Nanobody designs against an ArsR family regulatory protein

The target was an ArsR family regulatory protein from Bacillota, possibly a single domain of it.

Target sequence: MANRGEDDMNLLPALKALADENRLKIIVLLRRENYCVNALAHRLELSEAAISQHLKVLREADLVVGEKISYWVHYHVKEQNLKKIGLMLENLEDHIDVPPECQEDHERDCCN

Starting nanobody, numbered sequentially along the chain: EVQLVESGGGLVQAGGSLRLSCVASGIIDDLYVMAWYRQPPGNERDWVATIRRYGTYYADSVKGRFTVSRDNAKNTLYLQMNSLEPEDTATYYCWDADNEIWGQGTLVTVSS

Computed backbone of the complex, before any changes:
Amino acid sequence: MANRGEDDMNLLPALKALADENRLKIIVLLRRENYCVNALAHRLELSEAAISQHLKVLREADLVVGEKISYWVHYHVKEQNLKKIGLMLENLEDHIDVPPECQEDHERDCCN
Amino acid sequence: EVQLVESGGGLVQAGGSLRLSCVASGIIDDLYVMAWYRQPPGNERDWVATIRRYGTYYADSVKGRFTVSRDNAKNTLYLQMNSLEPEDTATYYCWDADNEIWGQGTLVTVSS
Repeated sequence: MANRGEDDMNLLPALKALADENRLKIIVLLRRENYCVNALAHRLELSEAAISQHLKVLREADLVVGEKISYWVHYHVKEQNLKKIGLMLENLEDHIDVPPECQEDHERDCCN
Repeated sequence: EVQLVESGGGLVQAGGSLRLSCVASGIIDDLYVMAWYRQPPGNERDWVATIRRYGTYYADSVKGRFTVSRDNAKNTLYLQMNSLEPEDTATYYCWDADNEIWGQGTLVTVSS
């Protein structure tokens, strides 16, 4: 299944990818300016290997994309997907299945 | 599907100007990060300019001569190229980060 051109994205993998303080900082920085791995590493005081691993997690969740500039890859946030995550969170019942409603004829309400 | 179509290329004398357009068509959300690249004859594709939500960025070789802009109502990215030099001769490509797609390219030839 190709990620490009899909009508929706998987909410849970995206949320798991965002659930890290450093990955949230990377998202904020990438929304502000062009960064490559070494610039992010300097700004966040992390190793380039750690930044590369964080970017891999974000890339696999379809939250960032690389732009090749000569010998470097600069990363950008996929803004449409961030917007979509926000909308999905506002409408969780459309994206998360739950067990069916309680049957009216049982003697206890659902909270019991 | 989303497609990018560049236009506006052609033959121009050194010192002249051209304006390139890149029209995004298909079912698309808002466009956020887009870029221009160019591929000189016999060389690799090089970055030219990027437009982001909060700013524009240029390769040193074009800074002050080229201006990237966007008309969101028309889903169109522009590249205004002034003071053209023979080394600006290349096929110019439009790129969209969110959809990870390239246009077909438009040829610019600058004669001395």

All structures and binding changes here were computed by a model, and none was measured.

Design 1. D98S changed a CDR3 aspartate that lay against target K78 and Q80 and hydrogen-bonded to target K78 and the backbone of E79 and Q80. With serine present, the binder's hold was predicted to loosen greatly, so the starting sequence remained the parent. No reliable bound arrangement emerged. Serine, short and uncharged, probably could not reproduce the aspartate's bonds.

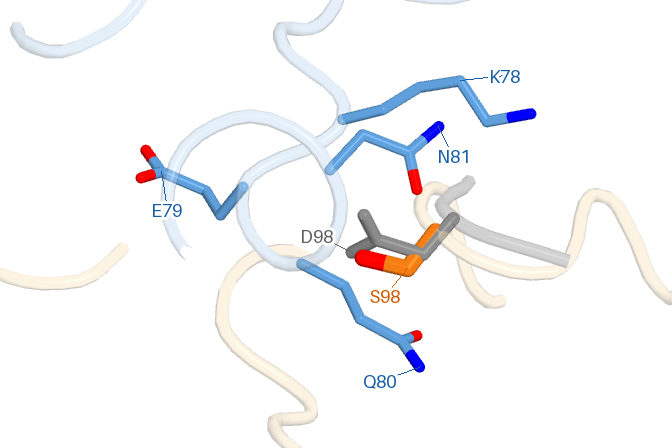
D98S near target K78, E79 and Q80, with the old side chain gray, the new one orange and target residues blue. Here and below, any dashes link polar atoms that lie close in one sampled model; the text counts only contacts that most of the models share.

Design 2. N99G removed a CDR3 side chain that only grazed target Q80. The model suggested that this variant might well bind less avidly, and it was dropped. Glycine made no lasting contact, and binder D29, D30 and Y32 lost contacts with target E79 and Q80. A more flexible CDR3 may have unsettled neighboring CDR1.

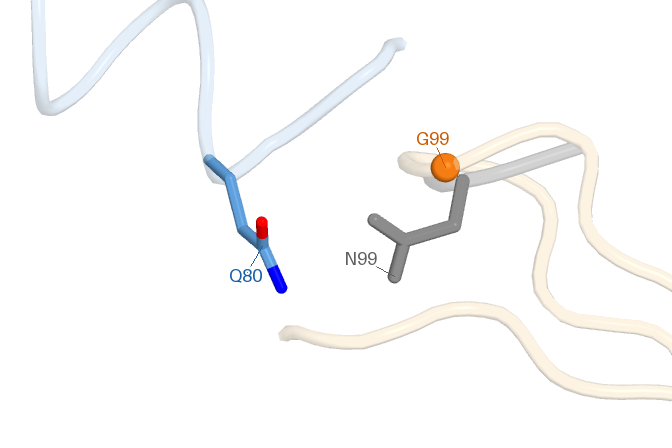
N99G beside target Q80.

Design 3. D30E lengthened a CDR1 residue whose backbone hydrogen-bonded to target Q80. Predicted affinity stayed about level, and the parent sequence was retained. Glutamate made the same bond, as one would expect of a contact that does not use the side chain.

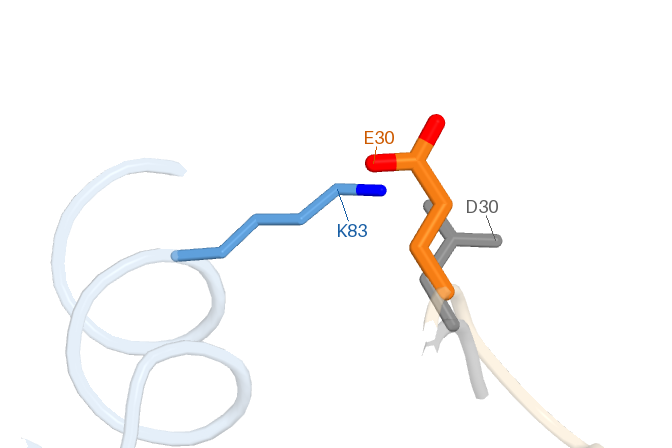
D30E with target K83.

Design 4. I28S replaced a CDR1 isoleucine that had no persistent contact with the target. The modelled grip tightened, and this became the parent sequence. Serine also stayed clear, while binder T50 settled against target E67 and binder W95 left target H76. These shifts do not clearly explain the gain, though a polar residue may suit this spot on the loop.

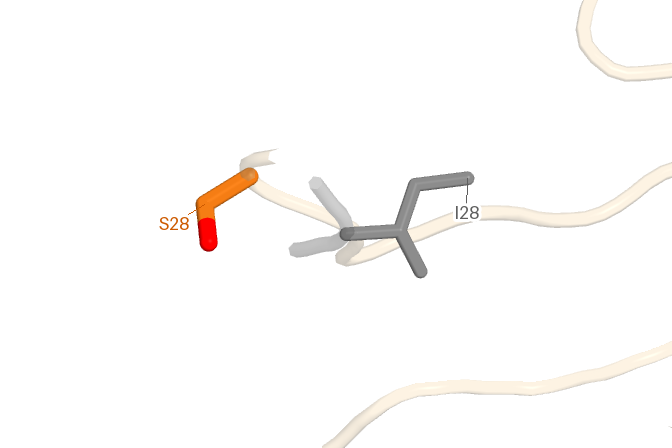
I28S, with no target residue near enough to draw.

Design 5. R52N+N99S altered CDR2 and CDR3. Binder R52 had rested on target E33, N34 and H76, hydrogen-bonding to N34, H76 and the L30 backbone; binder N99 had brushed target Q80. With both present, the predicted hold weakened sharply, and the pair was discarded. Binder N52 merely skimmed target N34, and S99 made no stable contact. Losing the arginine's reach is a plausible cause, but neither swap was tested alone.

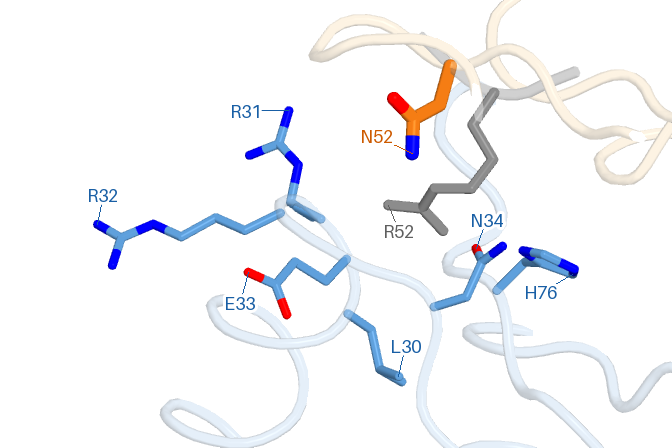
R52N with target L30, E33, N34 and H76.

Design 6. V33S put a hydroxyl on the CDR1 position that leaned against target H76. This binder was expected to bind more avidly, and the swap joined I28S in the parent sequence. Serine still touched the histidine. Binder Y37 took over from T50 in bonding to target E67, and binder R52 reached target R31. The smaller side chain perhaps let the surfaces settle together better.

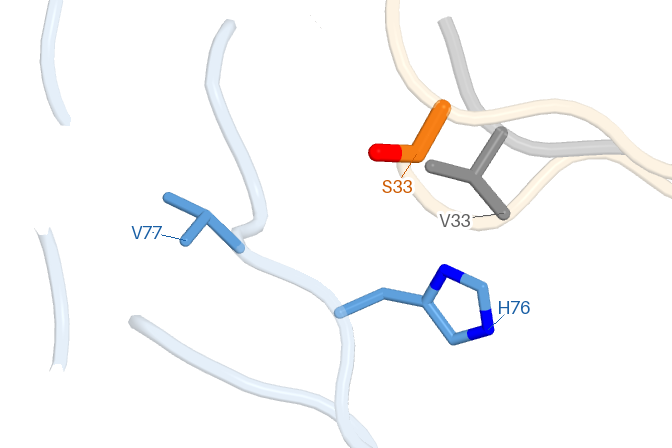
V33S beside target H76 and V77.

Design 7. R52Y replaced the CDR2 arginine, which now lay along target R31, E33 and N34 and hydrogen-bonded to N34 and the backbone of L30, E33 and Y75. Computed affinity was about unchanged, so arginine stayed. Tyrosine covered target R31 through N34 and bonded to the N34 backbone. A large side chain able to hydrogen-bond apparently served here even without a positive charge.

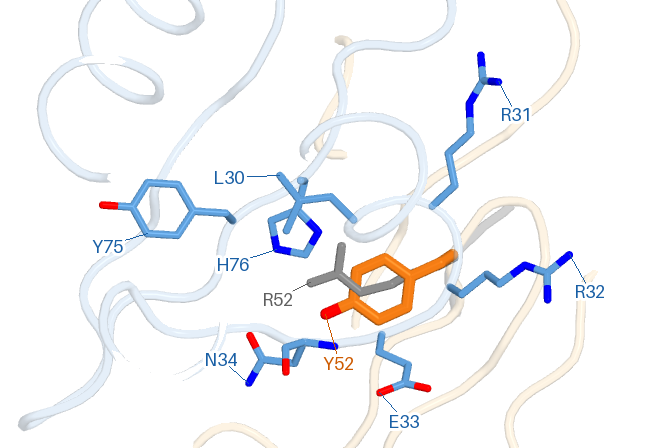
R52Y among target R31, R32, E33 and N34.

Design 8. D29R+D98N removed two acids. Binder D29, in CDR1, had touched target Q80 and formed a salt bridge with K83; binder D98 had engaged target K78 through Q80. The predicted grip loosened greatly, and neither swap was kept. Binder N98 preserved the bonds to the target backbone, but R29 made no lasting contact. Repulsion from target K83 may have added to any cost of neutralizing position 98.

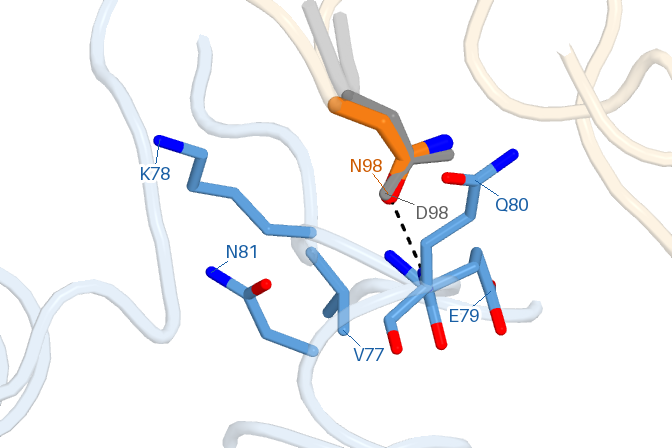
D98N with target K78, E79 and Q80.

Design 9. R52Y+D98N changed both the arginine on the target's R31 to N34 stretch and the aspartate beside target K78 through Q80. With these in place, the modelled hold weakened, and the parent sequence stood. Binder Y52 moved toward target H76, V77 and E79, while N98 kept the aspartate's contacts. Since R52Y alone was neutral, D98N or its pairing with tyrosine was the likely cause. Negative charge near target K78 may matter.

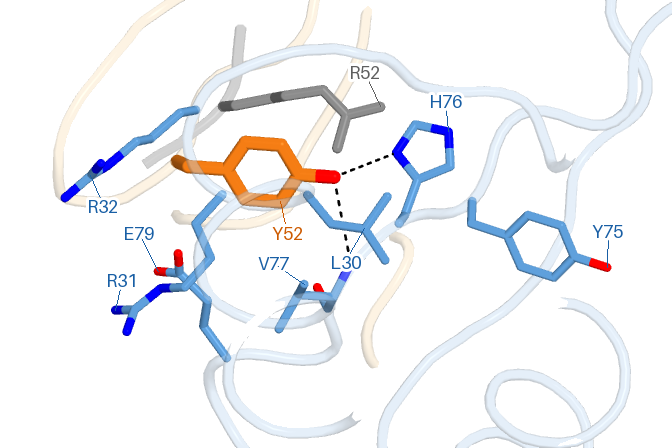
R52Y with target R31, H76, V77 and E79.

Design 10. Y32A trimmed a CDR1 tyrosine that rested on target E79 and Q80. The binder was predicted to bind less avidly, and tyrosine was retained. Alanine reached only target E79, suggesting that the ring supplied useful surface against Q80.

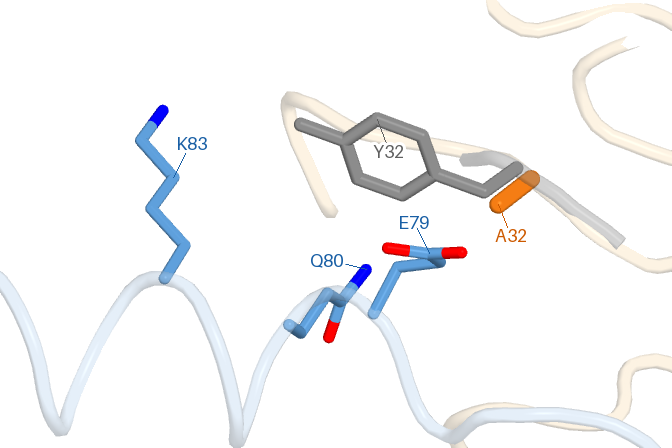
Y32A beside target E79 and Q80.

Design 11. Y54G+D98N paired the asparagine beside target K78 and Q80 with a CDR2 swap. Binder Y54 had lain against target R31 and R32, with a backbone-to-backbone hydrogen bond to R31. Predicted affinity fell, and the pair was set aside. Glycine kept that bond but lost the packing, while binder N98 held its contacts. Either the missing ring or the missing charge could account for the decline.

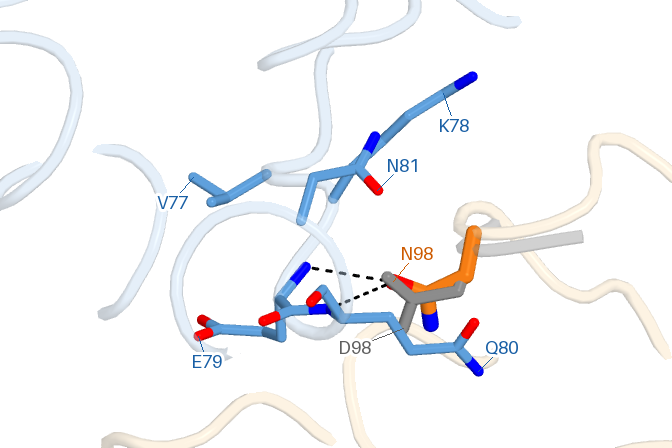
D98N near target K78, E79 and Q80.

Design 12. Y54P placed proline where the binder's tyrosine touched target R31 and R32 and shared a backbone bond with R31. The computed grip loosened markedly, and the swap was rejected. Proline touched only target R32, and the bond was gone. Lacking an amide hydrogen and restricting the backbone, proline probably disrupted a pairing that even glycine had preserved.

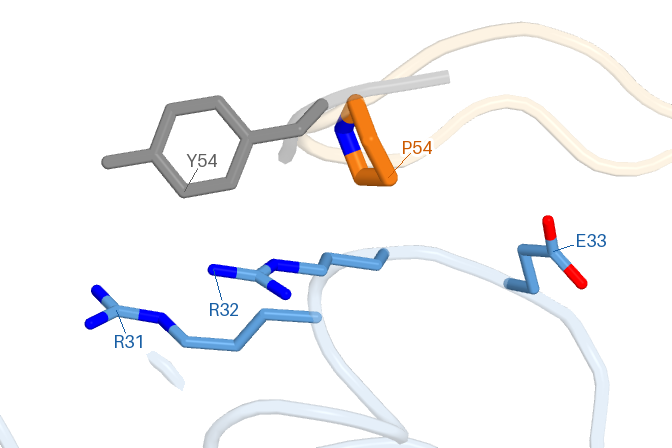
Y54P beside target R31 and R32.

Design 13. L31G removed a CDR1 leucine that made only glancing contact with target Q80. With glycine present, the hold was expected to slacken, so leucine stayed. Glycine grazed target E79, and binder D30 lost its backbone bond to target Q80. The leucine may have supported the shape of its own loop.

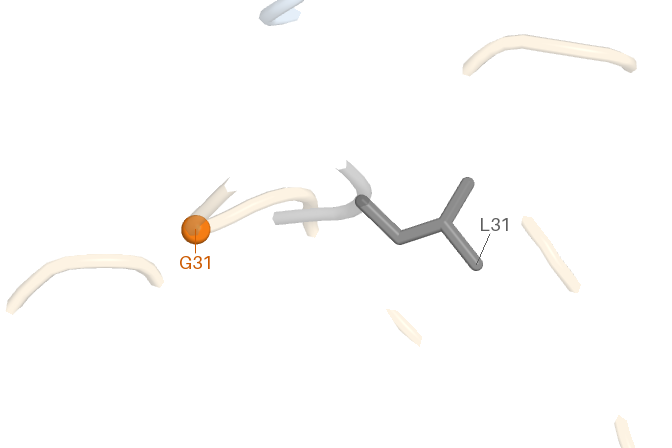
L31G with the old binder laid onto the new pose and no target residue near enough to draw.

Design 14. E100W replaced a CDR3 glutamate that touched target V65 and formed a salt bridge with K78, despite sitting near the target's acidic D62. The model indicated much less avid binding, and the swap was dropped. Tryptophan spread over target V65, G66 and E67, but the extra surface apparently could not make up for the salt bridge.

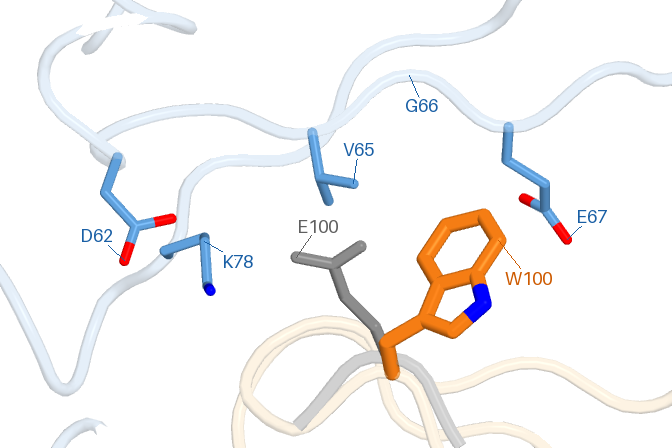
E100W with target D62, V65, G66, E67 and K78.

Design 15. W95Y changed the CDR3 tryptophan that covered the target's strand residues V65, E67 and H76. Modelled affinity fell steeply, and tryptophan was retained. Tyrosine hydrogen-bonded to target E67 and still met H76, but it lost V65, and several CDR1 contacts disappeared. The broader, more hydrophobic indole probably fitted this surface better.

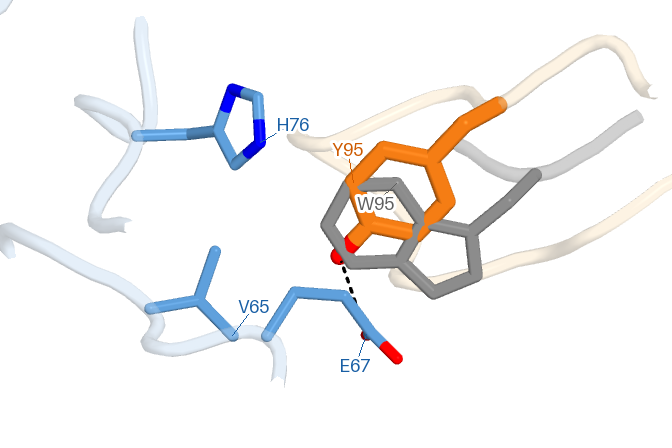
W95Y against target V65, E67 and H76.

Design 16. L31A shortened the CDR1 leucine that brushed target Q80. The predicted grip loosened, leaving the parent sequence unchanged. Alanine brushed the same residue, so the contacts offer no explanation. Taken with L31G, this suggested that the leucine's bulk mattered within the binder.

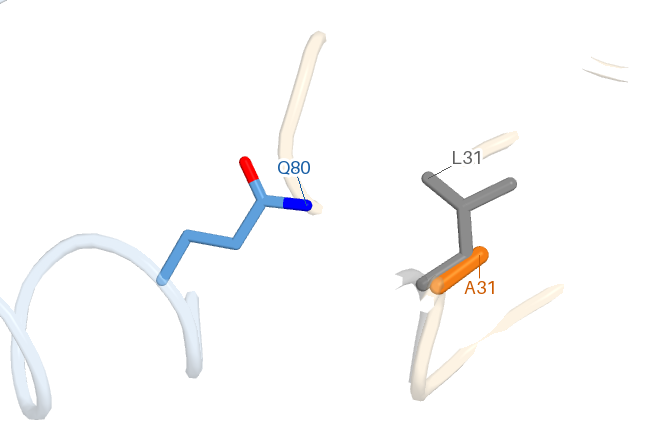
L31A near target Q80.

Design 17. R52T+E100D shortened the binder arginine bonded around target L30, E33, N34 and Y75, along with the glutamate bridging to target K78. With both present, the computed hold weakened drastically, and neither was kept. The model found no dependable pose. Both positions may need length to reach their partners, although the effects could not be separated.

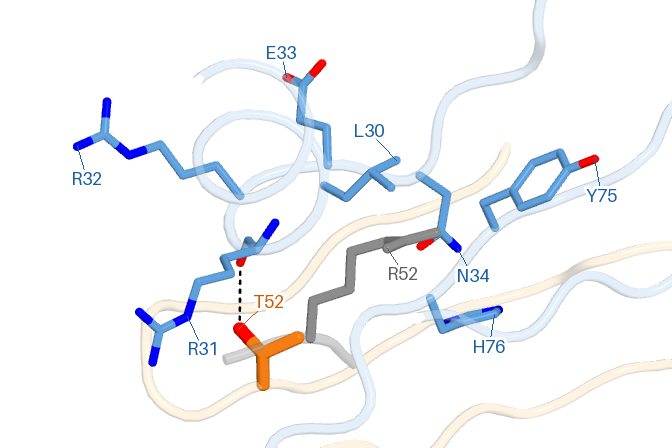
R52T with target L30, E33, N34 and Y75.

Design 18. Y32V+D98G replaced the binder tyrosine resting on target E79 and Q80 and the aspartate bonded to their backbone. This variant was predicted to bind far less avidly and was discarded. Its placement on the target was uncertain. Shrinking either position had already been costly, so the pair probably stripped too much from one patch.

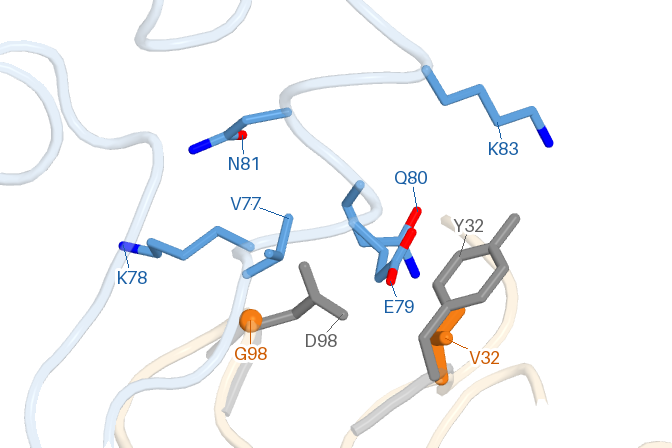
Y32V+D98G around target K78, E79 and Q80.

Design 19. D30R+Y57Q changed CDR1 and CDR2. Binder D30 had bonded through its backbone to target Q80; binder Y57 had lain along target R32, E33 and N34, bonding to the R32 backbone. Predicted affinity rose, and both swaps entered the parent sequence. Both bonds survived, and binder R52 took over the packing on target R32. The slimmer glutamine may have made room for it, but neither swap can be credited alone.

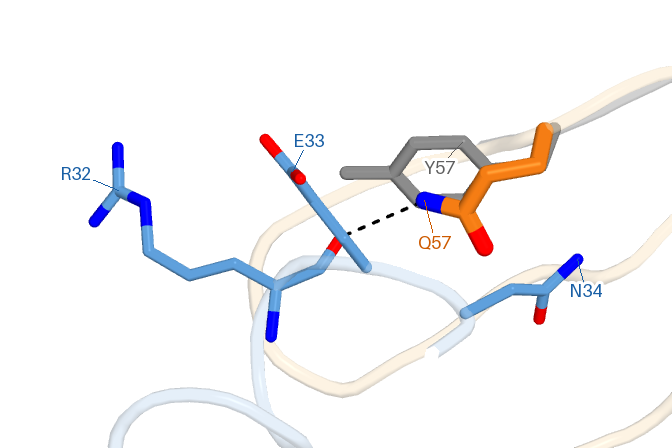
Y57Q beside target R32, E33 and N34.

The best design overall was design 19, carrying I28S+D30R+V33S+Y57Q. It had a confidently modelled interface and was predicted to bind far better than the starting nanobody.

Final sequence: EVQLVESGGGLVQAGGSLRLSCVASGISDRLYSMAWYRQPPGNERDWVATIRRYGTQYADSVKGRFTVSRDNAKNTLYLQMNSLEPEDTATYYCWDADNEIWGQGTLVTVSS

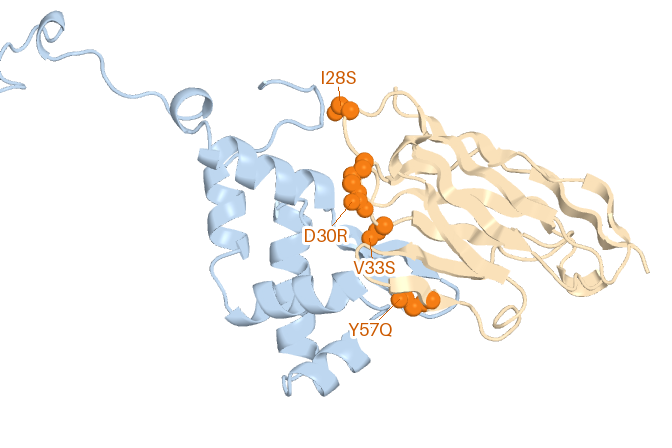
The final complex, with the target pale blue, the binder pale orange and side chains that differ from the start as orange spheres.

The predictions favored a binder that engaged three parts of the target. Along target K78 through K83, they favored acids at binder 98 and 100, probably also at 29, and an aromatic ring at 32. On target V65, E67 and H76, they favored tryptophan at binder 95, with a small serine at 33 beside the histidine. Around target R31 through N34, they favored a large hydrogen-bonding side chain at binder 52, either arginine or tyrosine, and a backbone at 54 able to pair with target R31.

At the binder's margins, the model preferred serine at 28, leucine at 31 and asparagine at 99. Position 30 worked through its backbone and accepted either charge, with arginine tested only alongside glutamine at 57. The predictions argued against removing the acids facing the target's lysines, shrinking binder 31, 32 or 95, and placing proline at 54 or glycine at 99. Short side chains at 52 also looked unfavorable, though they appeared only in paired swaps.